# Tuning a minibinder against a Streptomycetaceae ribonuclease

The target was guanine-specific ribonuclease N1 and T1, from Streptomycetaceae.

Target sequence: MARASFFVSVAGIPLLTATGIPAPSPASAVSPAPGAAARPADVYDPPWPVERFPAQVKKACAIWKGLGWPKAPRAQDYQVPMSRPLVIRGSNVYRNLSRDLPTDGAYREYDVNPRRPGQHRDAERIVRDEGAHAVWYTGDHYSNFRKIESGCE

Starting minibinder: QTFLEKVDDQISYYSDDYRIAQGDFDMFKAQLEAAEAAGGGSEEAEAERASLRRYRDKQERLAQYAAELVQRFQYFRRHGAEEEFRALLQQ

The predicted pose of the binder on its target:
């Protein structure tokens, strides 16, 4: 399955409202339990050149490289050149909460698939280390990553 | 773009992440329940259960993070907290 399946039920667990009921503790989200082996980057599947990923990954790399891998305080839609009305969203910090990527990196995430403004986003992301320019792809909403060894720096 | 437009844009963004993560959590939870019910003591069966637990837990953490941000942005929207909104975005 190239992407996470959309479930038939989207109302299984409601979003918490502003009534003062907090989301589950962020500390639990960022601190894996002792003995739960965090997967370091070196246990991920071997890196691939960009050409081995779905074709849109290479196209997305070209789009983001042409936009300069923007760094914004928040996620933004960016105009896809020569492809009105399509936009592509990204540039926000990826927190690496599961520590699946090297913990000394500073990451930003970028969508793979352009969309019309207002359309829902899918699960495909490119995650890029701002300093090292190392890049990873996920097709399943951060469950698994594969490093892009070339063609997306 | 106004404060309300900017904050609503962030709410929409993290609401999408929440929807995806919550759906994946529900899927992995169901798959894990089936694998646990099937049982099996082989290394392959135990490895499958361990992977499903890891994926379920990861999507749960991602959903929790997205939900927290939605709640924080909804709070900023409700209270006109523009400086707090800007400060969060600068982090």
């Amino acid at each position: 399955m190239a992407r996470a399946s959309f479930f038939v039920s989207v109302a299984g667990i409601p979003l918490l409202t502003a009534t003062g009921i907090p989301a589950p503790s962020p500390a639990s989200a960022v601190s894996p339990a002792p003995g739960a082996a965090a997967r370091p980057a070196d246990v991920y599947d071997p890196p691939w050149p960009v050409e081995r990923f779905p074709a849109q990954v290479k196209k997305a790399c070209a789009i983001w490289k042409g936009l300069g891998w923007p760094k914004a305080p928040r996620a933004q839609d960016y105009q896809v050149p020569m492809s009105r009305p399509l936009v592509i969203r990204g540039s926000n910090v990826y927190r690496n909460l599961s520590r699946d990527l090297p913990t000394d990196g500073a990451y930003r995430e970028y969508d793979v698939n352009p969309r019309r403004p207002g359309q829902h986003r899918d699960a495909e992301r490119i995650v890029r280390d701002e300093g090292a320019h190392a890049v990873w792809y996920t097709g399943d909403h951060y469950s698994n990553f594969r490093k892009i060894e070339s063609g997306c720096e | 773009q106004t404060f309300l437009e900017k904050v609503d844009d962030q709410i929409s963004y993290y609401s999408d992440d929440y929807r995806i993560a919550q759906g994946d959590f529900d899927m992995f939870k169901a798959q894990l329940e089936a694998a646990e019910a099937a049982g099996g003591g082989s290394e392959e069966a135990e490895a499958e259960r361990a992977s499903l637990r890891r994926y379920r837990d990861k999507q749960e953490r991602l959903a929790q993070y997205a939900a927290e941000l939605v709640q924080r942005f909804q709070y900023f929207r409700r209270h006109g907290a523009e400086e707090e909104f800007r400060a969060l975005l600068q982090q």

All structures and mutation effects came from computed models of the interface, not from measurements.

## The first and second helices

The first step changed Gln10 to Tyr in the binder's first helix, where the glutamine rested against the target's Arg74. Predicted binding was far weaker, and the starting sequence remained the working design. The variant could not be placed reliably on the target. Tyrosine often pairs well with arginine, but its rigid ring may have been too bulky to replace a slim, flexible amide here.

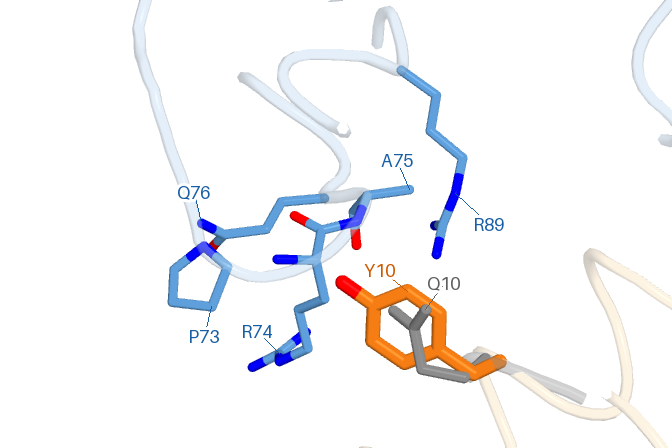
Gln10 to Tyr is overlaid on the earlier pose, with the old side chain gray, the new one orange, and target residues including Arg74, Ala75 and Arg89 blue. In every panel, a dashed line is a polar contact in that particular model; only those that persist from model to model count as bonds in the text.

Next came Gln64 to Tyr, at a second-helix position with no consistent target contact. This mutation ranked far worse and was dropped. No dependable binding arrangement emerged, and with no interaction to lose at this position, the contacts did not explain the decline.

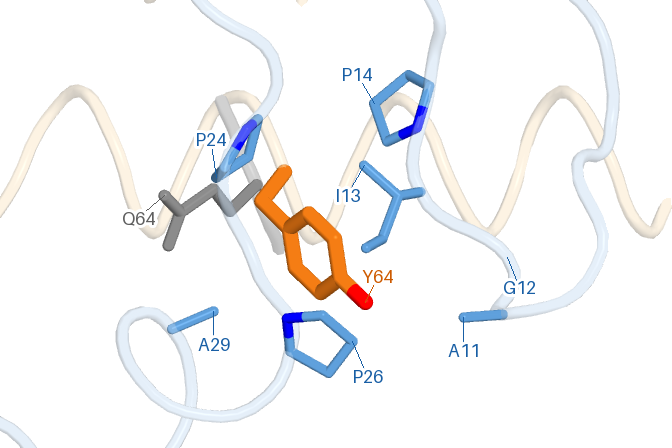
Gln64 to Tyr is shown with target residues including Ile13, Pro14, Pro24 and Pro26.

## The second helix at the target's Asp100

The binder's Lys58 formed a salt bridge with the target's Asp100, lay against Ser98 and Tyr142, and hydrogen-bonded to Ser98 and the Tyr142 backbone. Changing Lys58 to His was predicted to diminish binding sharply, so lysine stayed. The variant's position on the target was uncertain. Histidine is shorter than lysine and mostly uncharged at neutral pH, which probably made it a poor partner for the aspartate.

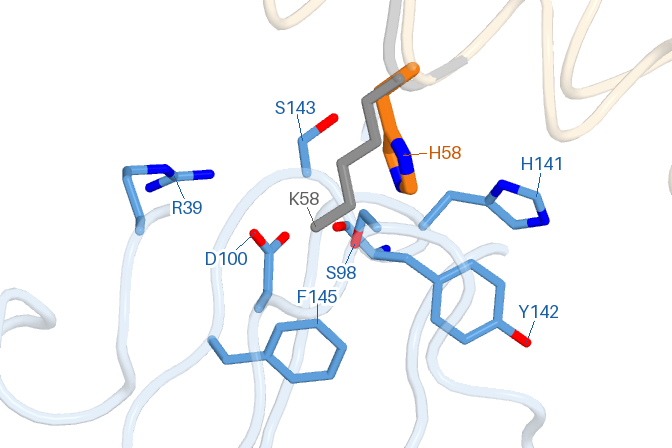
Lys58 to His is laid onto the earlier pose beside the target's Ser98, Asp100 and Tyr142.

The following step changed the same Asp100 partner, Lys58, to Phe. It was predicted to be very harmful and was not kept. No trustworthy contacts could be assigned to the ring. Phenylalanine offers a nonpolar surface, as lysine's carbon chain does, but its side chain has neither a charge nor a hydrogen-bond donor, and that was the likely problem.

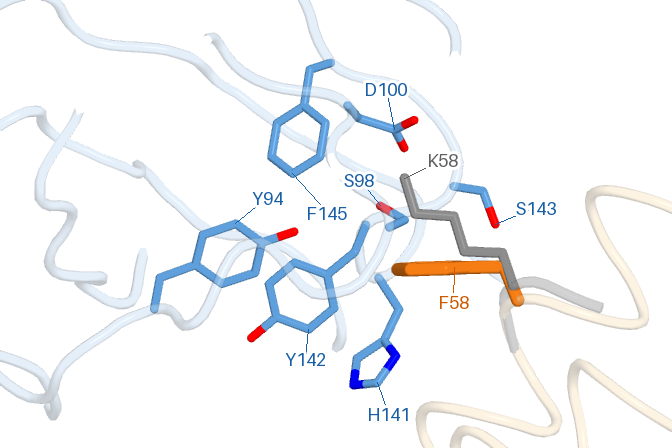
Lys58 to Phe is superimposed on the earlier pose near the target's Tyr94, Asp100 and Tyr142.

## The first helix at the target's Arg121 backbone

Arg19 to Lys altered a first-helix residue that hydrogen-bonded to the backbone of the target's Arg121. The variant ranked far worse than the working design and was set aside. It had no well-defined placement. Lysine keeps the positive charge but lacks the reach and flat guanidinium group of arginine, although the contacts did not establish whether that mattered.

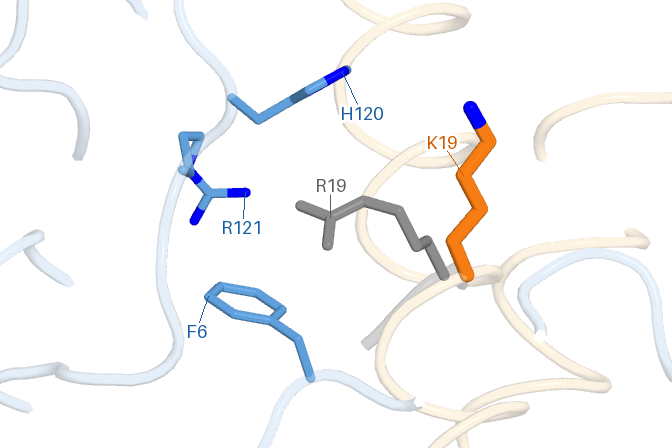
Arg19 to Lys is overlaid on the earlier pose with the target's Phe6, His120 and Arg121.

Arg19 to Tyr replaced the same backbone-binding side chain with an aromatic one. This was predicted to be harmless but offered no advantage, so arginine was retained. The binder shifted, and Tyr19 lay along the target's Ile21 through Pro24, hydrogen-bonding to the backbone of Ile21, Pro22 and Ala23. The binder's Gln74 also gained a hydrogen bond to the backbone of the target's Gly20. These contacts may have compensated for the lost arginine in a way that lysine could not.

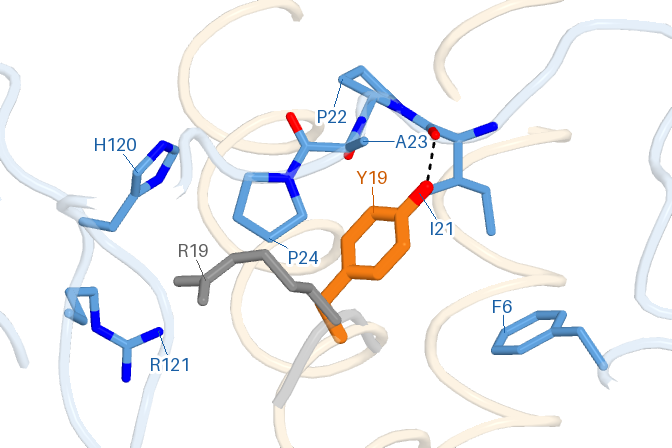
Arg19 to Tyr appears with the target's Ile21 through Pro24, His120 and Arg121.

## The margins of the interface

In the second helix, Arg78 had no lasting contact with the target. Mutating Arg78 to Trp weakened predicted binding, and the working design stayed as it was. The complex was too uncertain to interpret. Trading a charge for a large hydrophobic ring might have affected the binder itself, but the contacts gave no explanation.

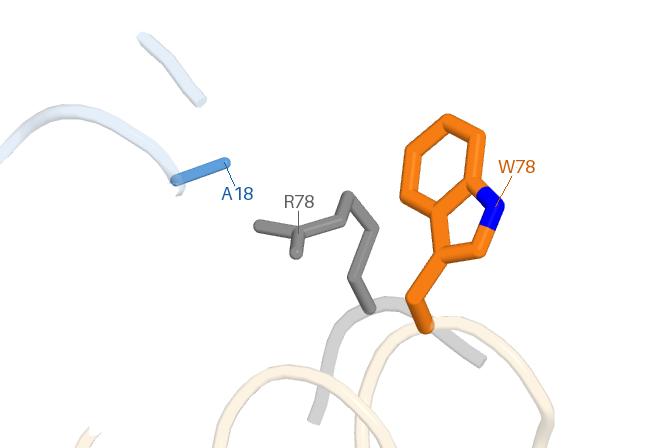
Arg78 to Trp is drawn with the target's Ala18.

Phe25 to Ala removed a ring from the first helix, at another position without a regular target partner. The mutation was predicted to be harmful and was discarded. The binder could no longer be positioned with confidence. Phenylalanine may have supported the packing between the binder's helices, an inference that the interface contacts could not confirm.

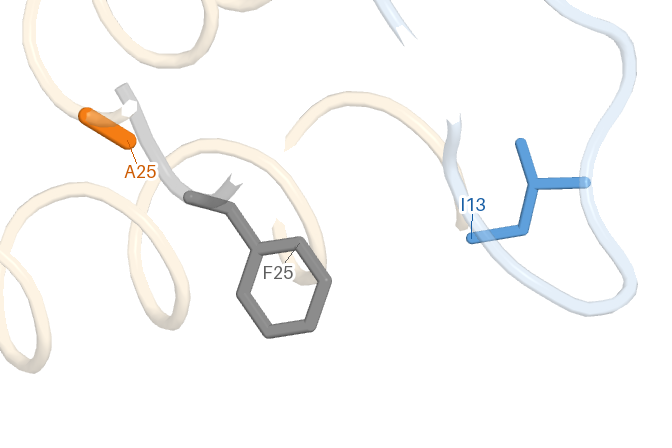
Phe25 to Ala is shown with the target's Ile13.

One helical turn along, Phe28 to Tyr added a hydroxyl to a ring that only grazed the target's Ser143. This was predicted to boost binding, and the variant became the working design. Tyr28 still made only glancing contact with Ser143, while the binder shifted and its Tyr65 stopped packing against the target's Arg95. No new bond accounted for the gain. The hydroxyl may have suited a partly exposed site or favored a different seating of the helices.

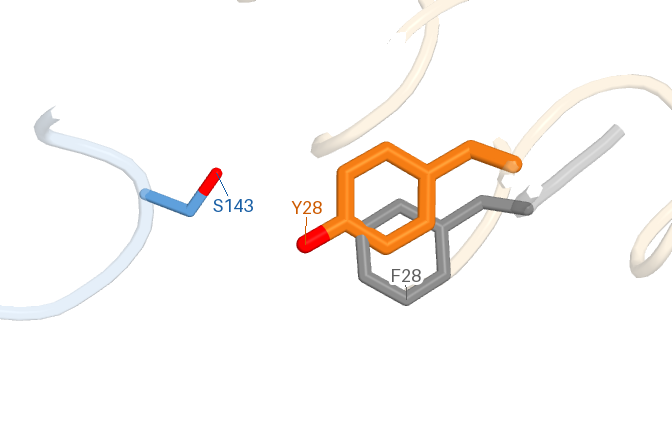
Phe28 to Tyr is pictured beside the target's Ser143.

## The binding face of the second helix

With Tyr28 in place, the next step changed Gln59 to Tyr. The glutamine had hydrogen-bonded to the target's His141, at both backbone and side chain, and to Ser143. Predicted binding became much weaker, so glutamine stayed. No reliable complex was obtained. An amide can donate and accept hydrogen bonds through separate atoms, and a lone hydroxyl on a large ring probably could not reproduce that geometry.

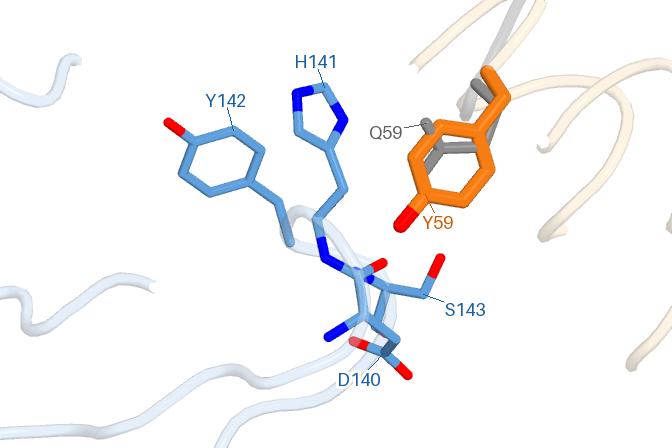
Gln59 to Tyr is laid onto the earlier pose alongside the target's Asp140 through Ser143.

The binder's Arg54 only brushed the target's Asp100, Ser143 and Asn144. Changing Arg54 to Trp ranked far worse, and the mutation was not carried forward. The binder moved, with the tryptophan resting against the target's Ala38, Arg39 and Pro40. The ring may have drawn it toward a less favorable position, or a positive charge near Asp100 may have been useful even without close contact.

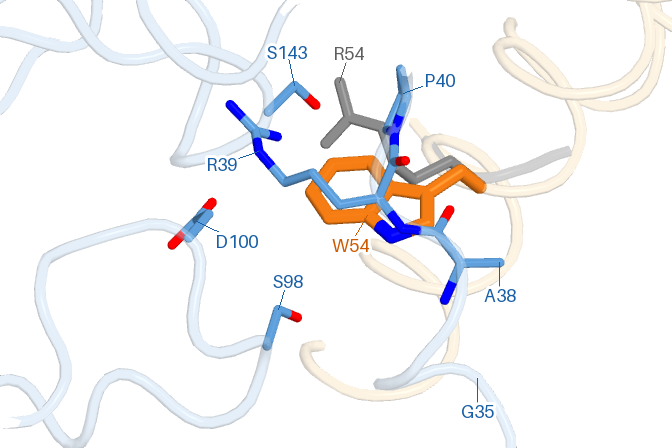
Arg54 to Trp is shown with the old binder laid onto the new pose, near the target's Ala38, Arg39, Pro40 and Asp100.

Lys58 to Tyr came next. In the working design, the lysine made a salt bridge to the target's Asp100 and a hydrogen bond to the Tyr142 backbone. The mutation was predicted to diminish binding greatly and was rejected. Its contacts could not be modelled reliably. Tyrosine can donate a hydrogen bond where phenylalanine cannot, so their similar results suggested that the site favored lysine's charge, its slender shape, or both.

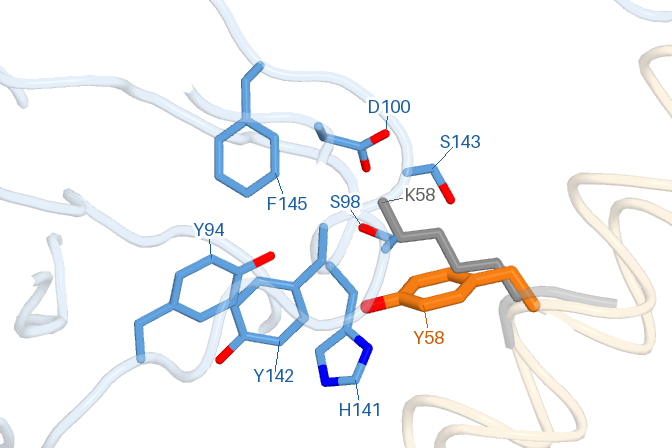
Lys58 to Tyr is overlaid on the earlier pose among the target's Ser98, Asp100 and Tyr142.

Farther along the helix, Tyr65 lay against the target's Pro24 and hydrogen-bonded to Arg95. The mutation of Tyr65 to Glu was predicted to be very harmful, and tyrosine was kept. The variant found no convincing placement. Glutamate could in principle form a salt bridge with arginine, but it may have been too short to reach, and it offered little to replace the ring's packing surface.

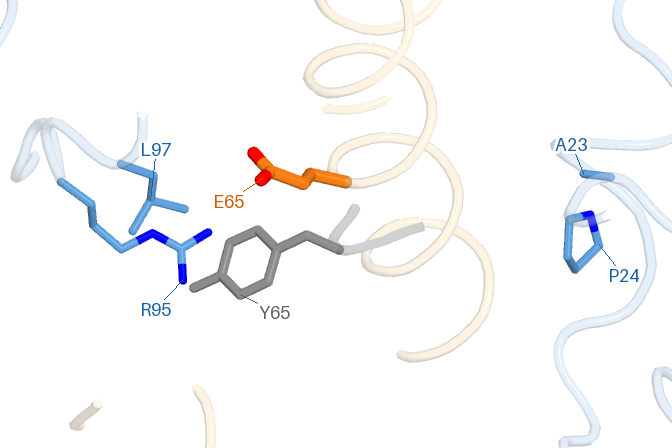
Tyr65 to Glu appears with the target's Ala23, Pro24, Arg95 and Leu97.

## The first helix between the target's Arg89 and Arg121

Tyr13 to His changed a first-helix residue that nestled against the target's Ala75, Arg89 and Arg121 and hydrogen-bonded to Asn92 and Glu109. Predicted binding was far stronger, and His13 joined Tyr28 in the working design.

The histidine still lay against Ala75 and Arg89, but its hydrogen bonds went to Arg89 and Arg121. As the binder shifted, its Asp9 gained a salt bridge with the target's Arg74, and its Lys6 no longer held a like charge close to that arginine. The binder's Asp17 lost a hydrogen bond to the target's His141. The smaller ring, which can accept a hydrogen bond when neutral, probably fitted better between the arginines and allowed better charge pairing nearby.

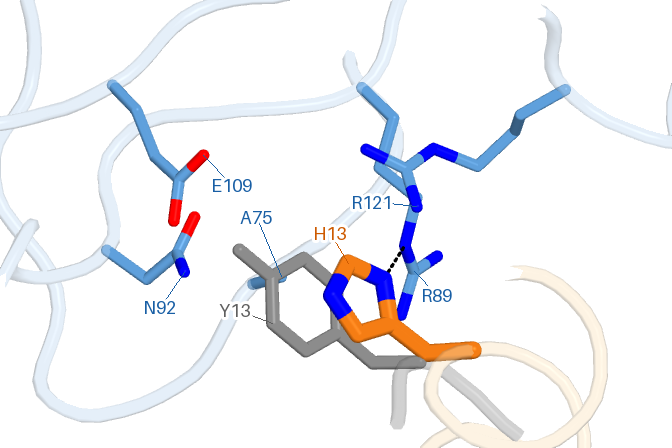
Tyr13 to His is shown among the target's Ala75, Arg89, Asn92, Glu109 and Arg121.

## The target's His141 loop and the interface rim

Lys58 to His was then tried in this new setting, where the lysine paired with the target's Asp100, leaned on Ser143 and hydrogen-bonded to that serine's backbone. It ranked far worse, leaving the working design unchanged. Once more the binder's placement was unresolved. The gains in the first helix apparently could not make up for losing the lysine and its salt bridge.

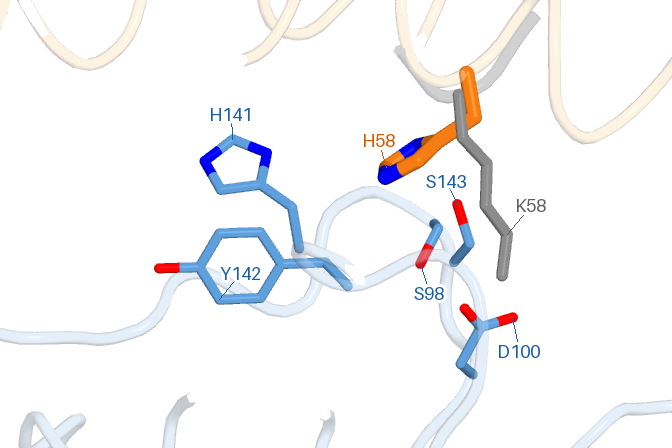
Lys58 to His is superimposed on the earlier pose with the target's Asp100, Tyr142 and Ser143.

Asp24 to Ala trimmed a first-helix side chain that skimmed the target's Asp140 and His141. Predicted binding was essentially unchanged, and aspartate stayed. The binder shifted, and the alanine had no persistent target contact. The aspartate seemed to contribute little, and removing any repulsion from Asp140 brought no evident benefit.

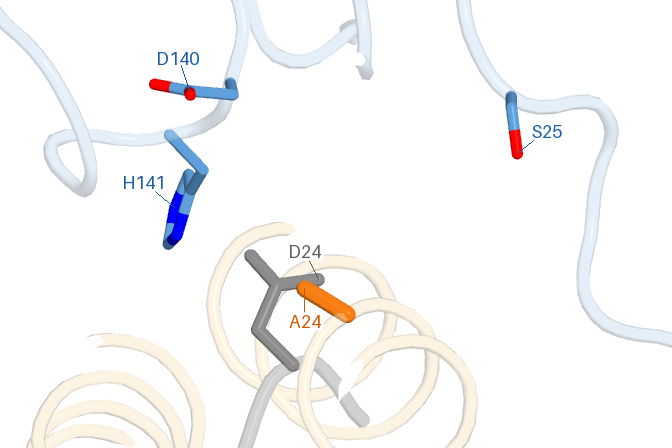
Asp24 to Ala is drawn with the target's Ser25, Asp140 and His141.

Gln71 to Asn shortened a second-helix side chain that had no stable partner on the target. The variant ranked about level with the working design and was not adopted. Although the binder's position changed, asparagine likewise made no sustained contact. A similar amide outside the contact surface probably disturbed little.

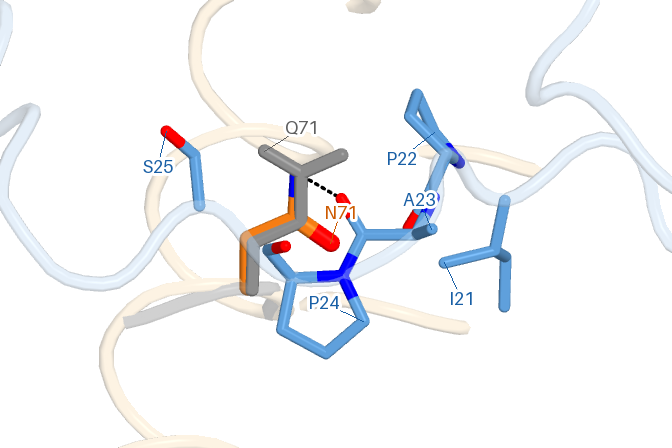
Gln71 to Asn is shown with the old binder laid onto the new pose, alongside the target's Ile21 through Ser25.

## The whole interface

The best design overall carried Phe28 to Tyr and Tyr13 to His. It ranked far better than the starting sequence, and its interface was predicted with confidence.

Final minibinder: QTFLEKVDDQISHYSDDYRIAQGDFDMYKAQLEAAEAAGGGSEEAEAERASLRRYRDKQERLAQYAAELVQRFQYFRRHGAEEEFRALLQQ

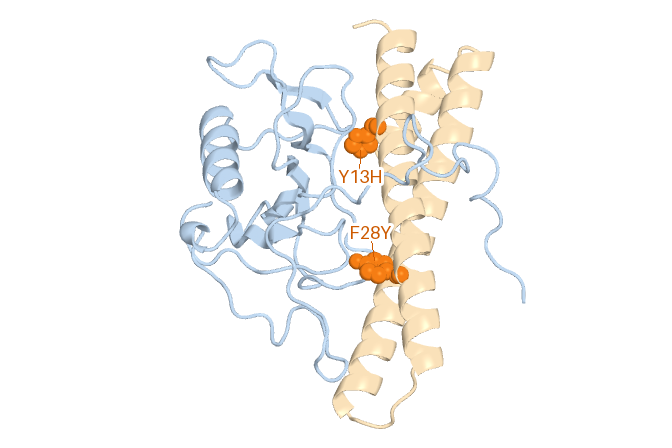
The final complex is shown with the target pale blue, the binder pale orange, and the changed side chains, His13 and Tyr28, as orange spheres.

The predictions favored a first helix that met the target's arginines with acids and compact polar groups. The binder's Asp9 paired with Arg74 and Arg89, and its Asp17 with Arg121 and Arg125, though neither aspartate was varied. Histidine was much preferred to tyrosine at position 13, as was glutamine at position 10. At the margin, position 28 favored tyrosine over phenylalanine, for reasons the contacts left open.

On the second helix, the predictions favored a long, positive lysine at position 58 for the target's Asp100, an amide at 59 for His141 and Ser143, and tyrosine at 65 for Arg95. The binder's Asp16, Ile20, Tyr55, Leu62 and Leu89 added further contacts but went untested.

The changes to avoid, by these predictions, were rings at binder positions 10, 54, 58 and 59, glutamate at 65, and lysine at 19, where tyrosine was tolerated. Lack of target contact did not make a position safe: asparagine at 71 was predicted to be harmless, but tyrosine at 64, tryptophan at 78 and alanine at 25 all weakened predicted binding.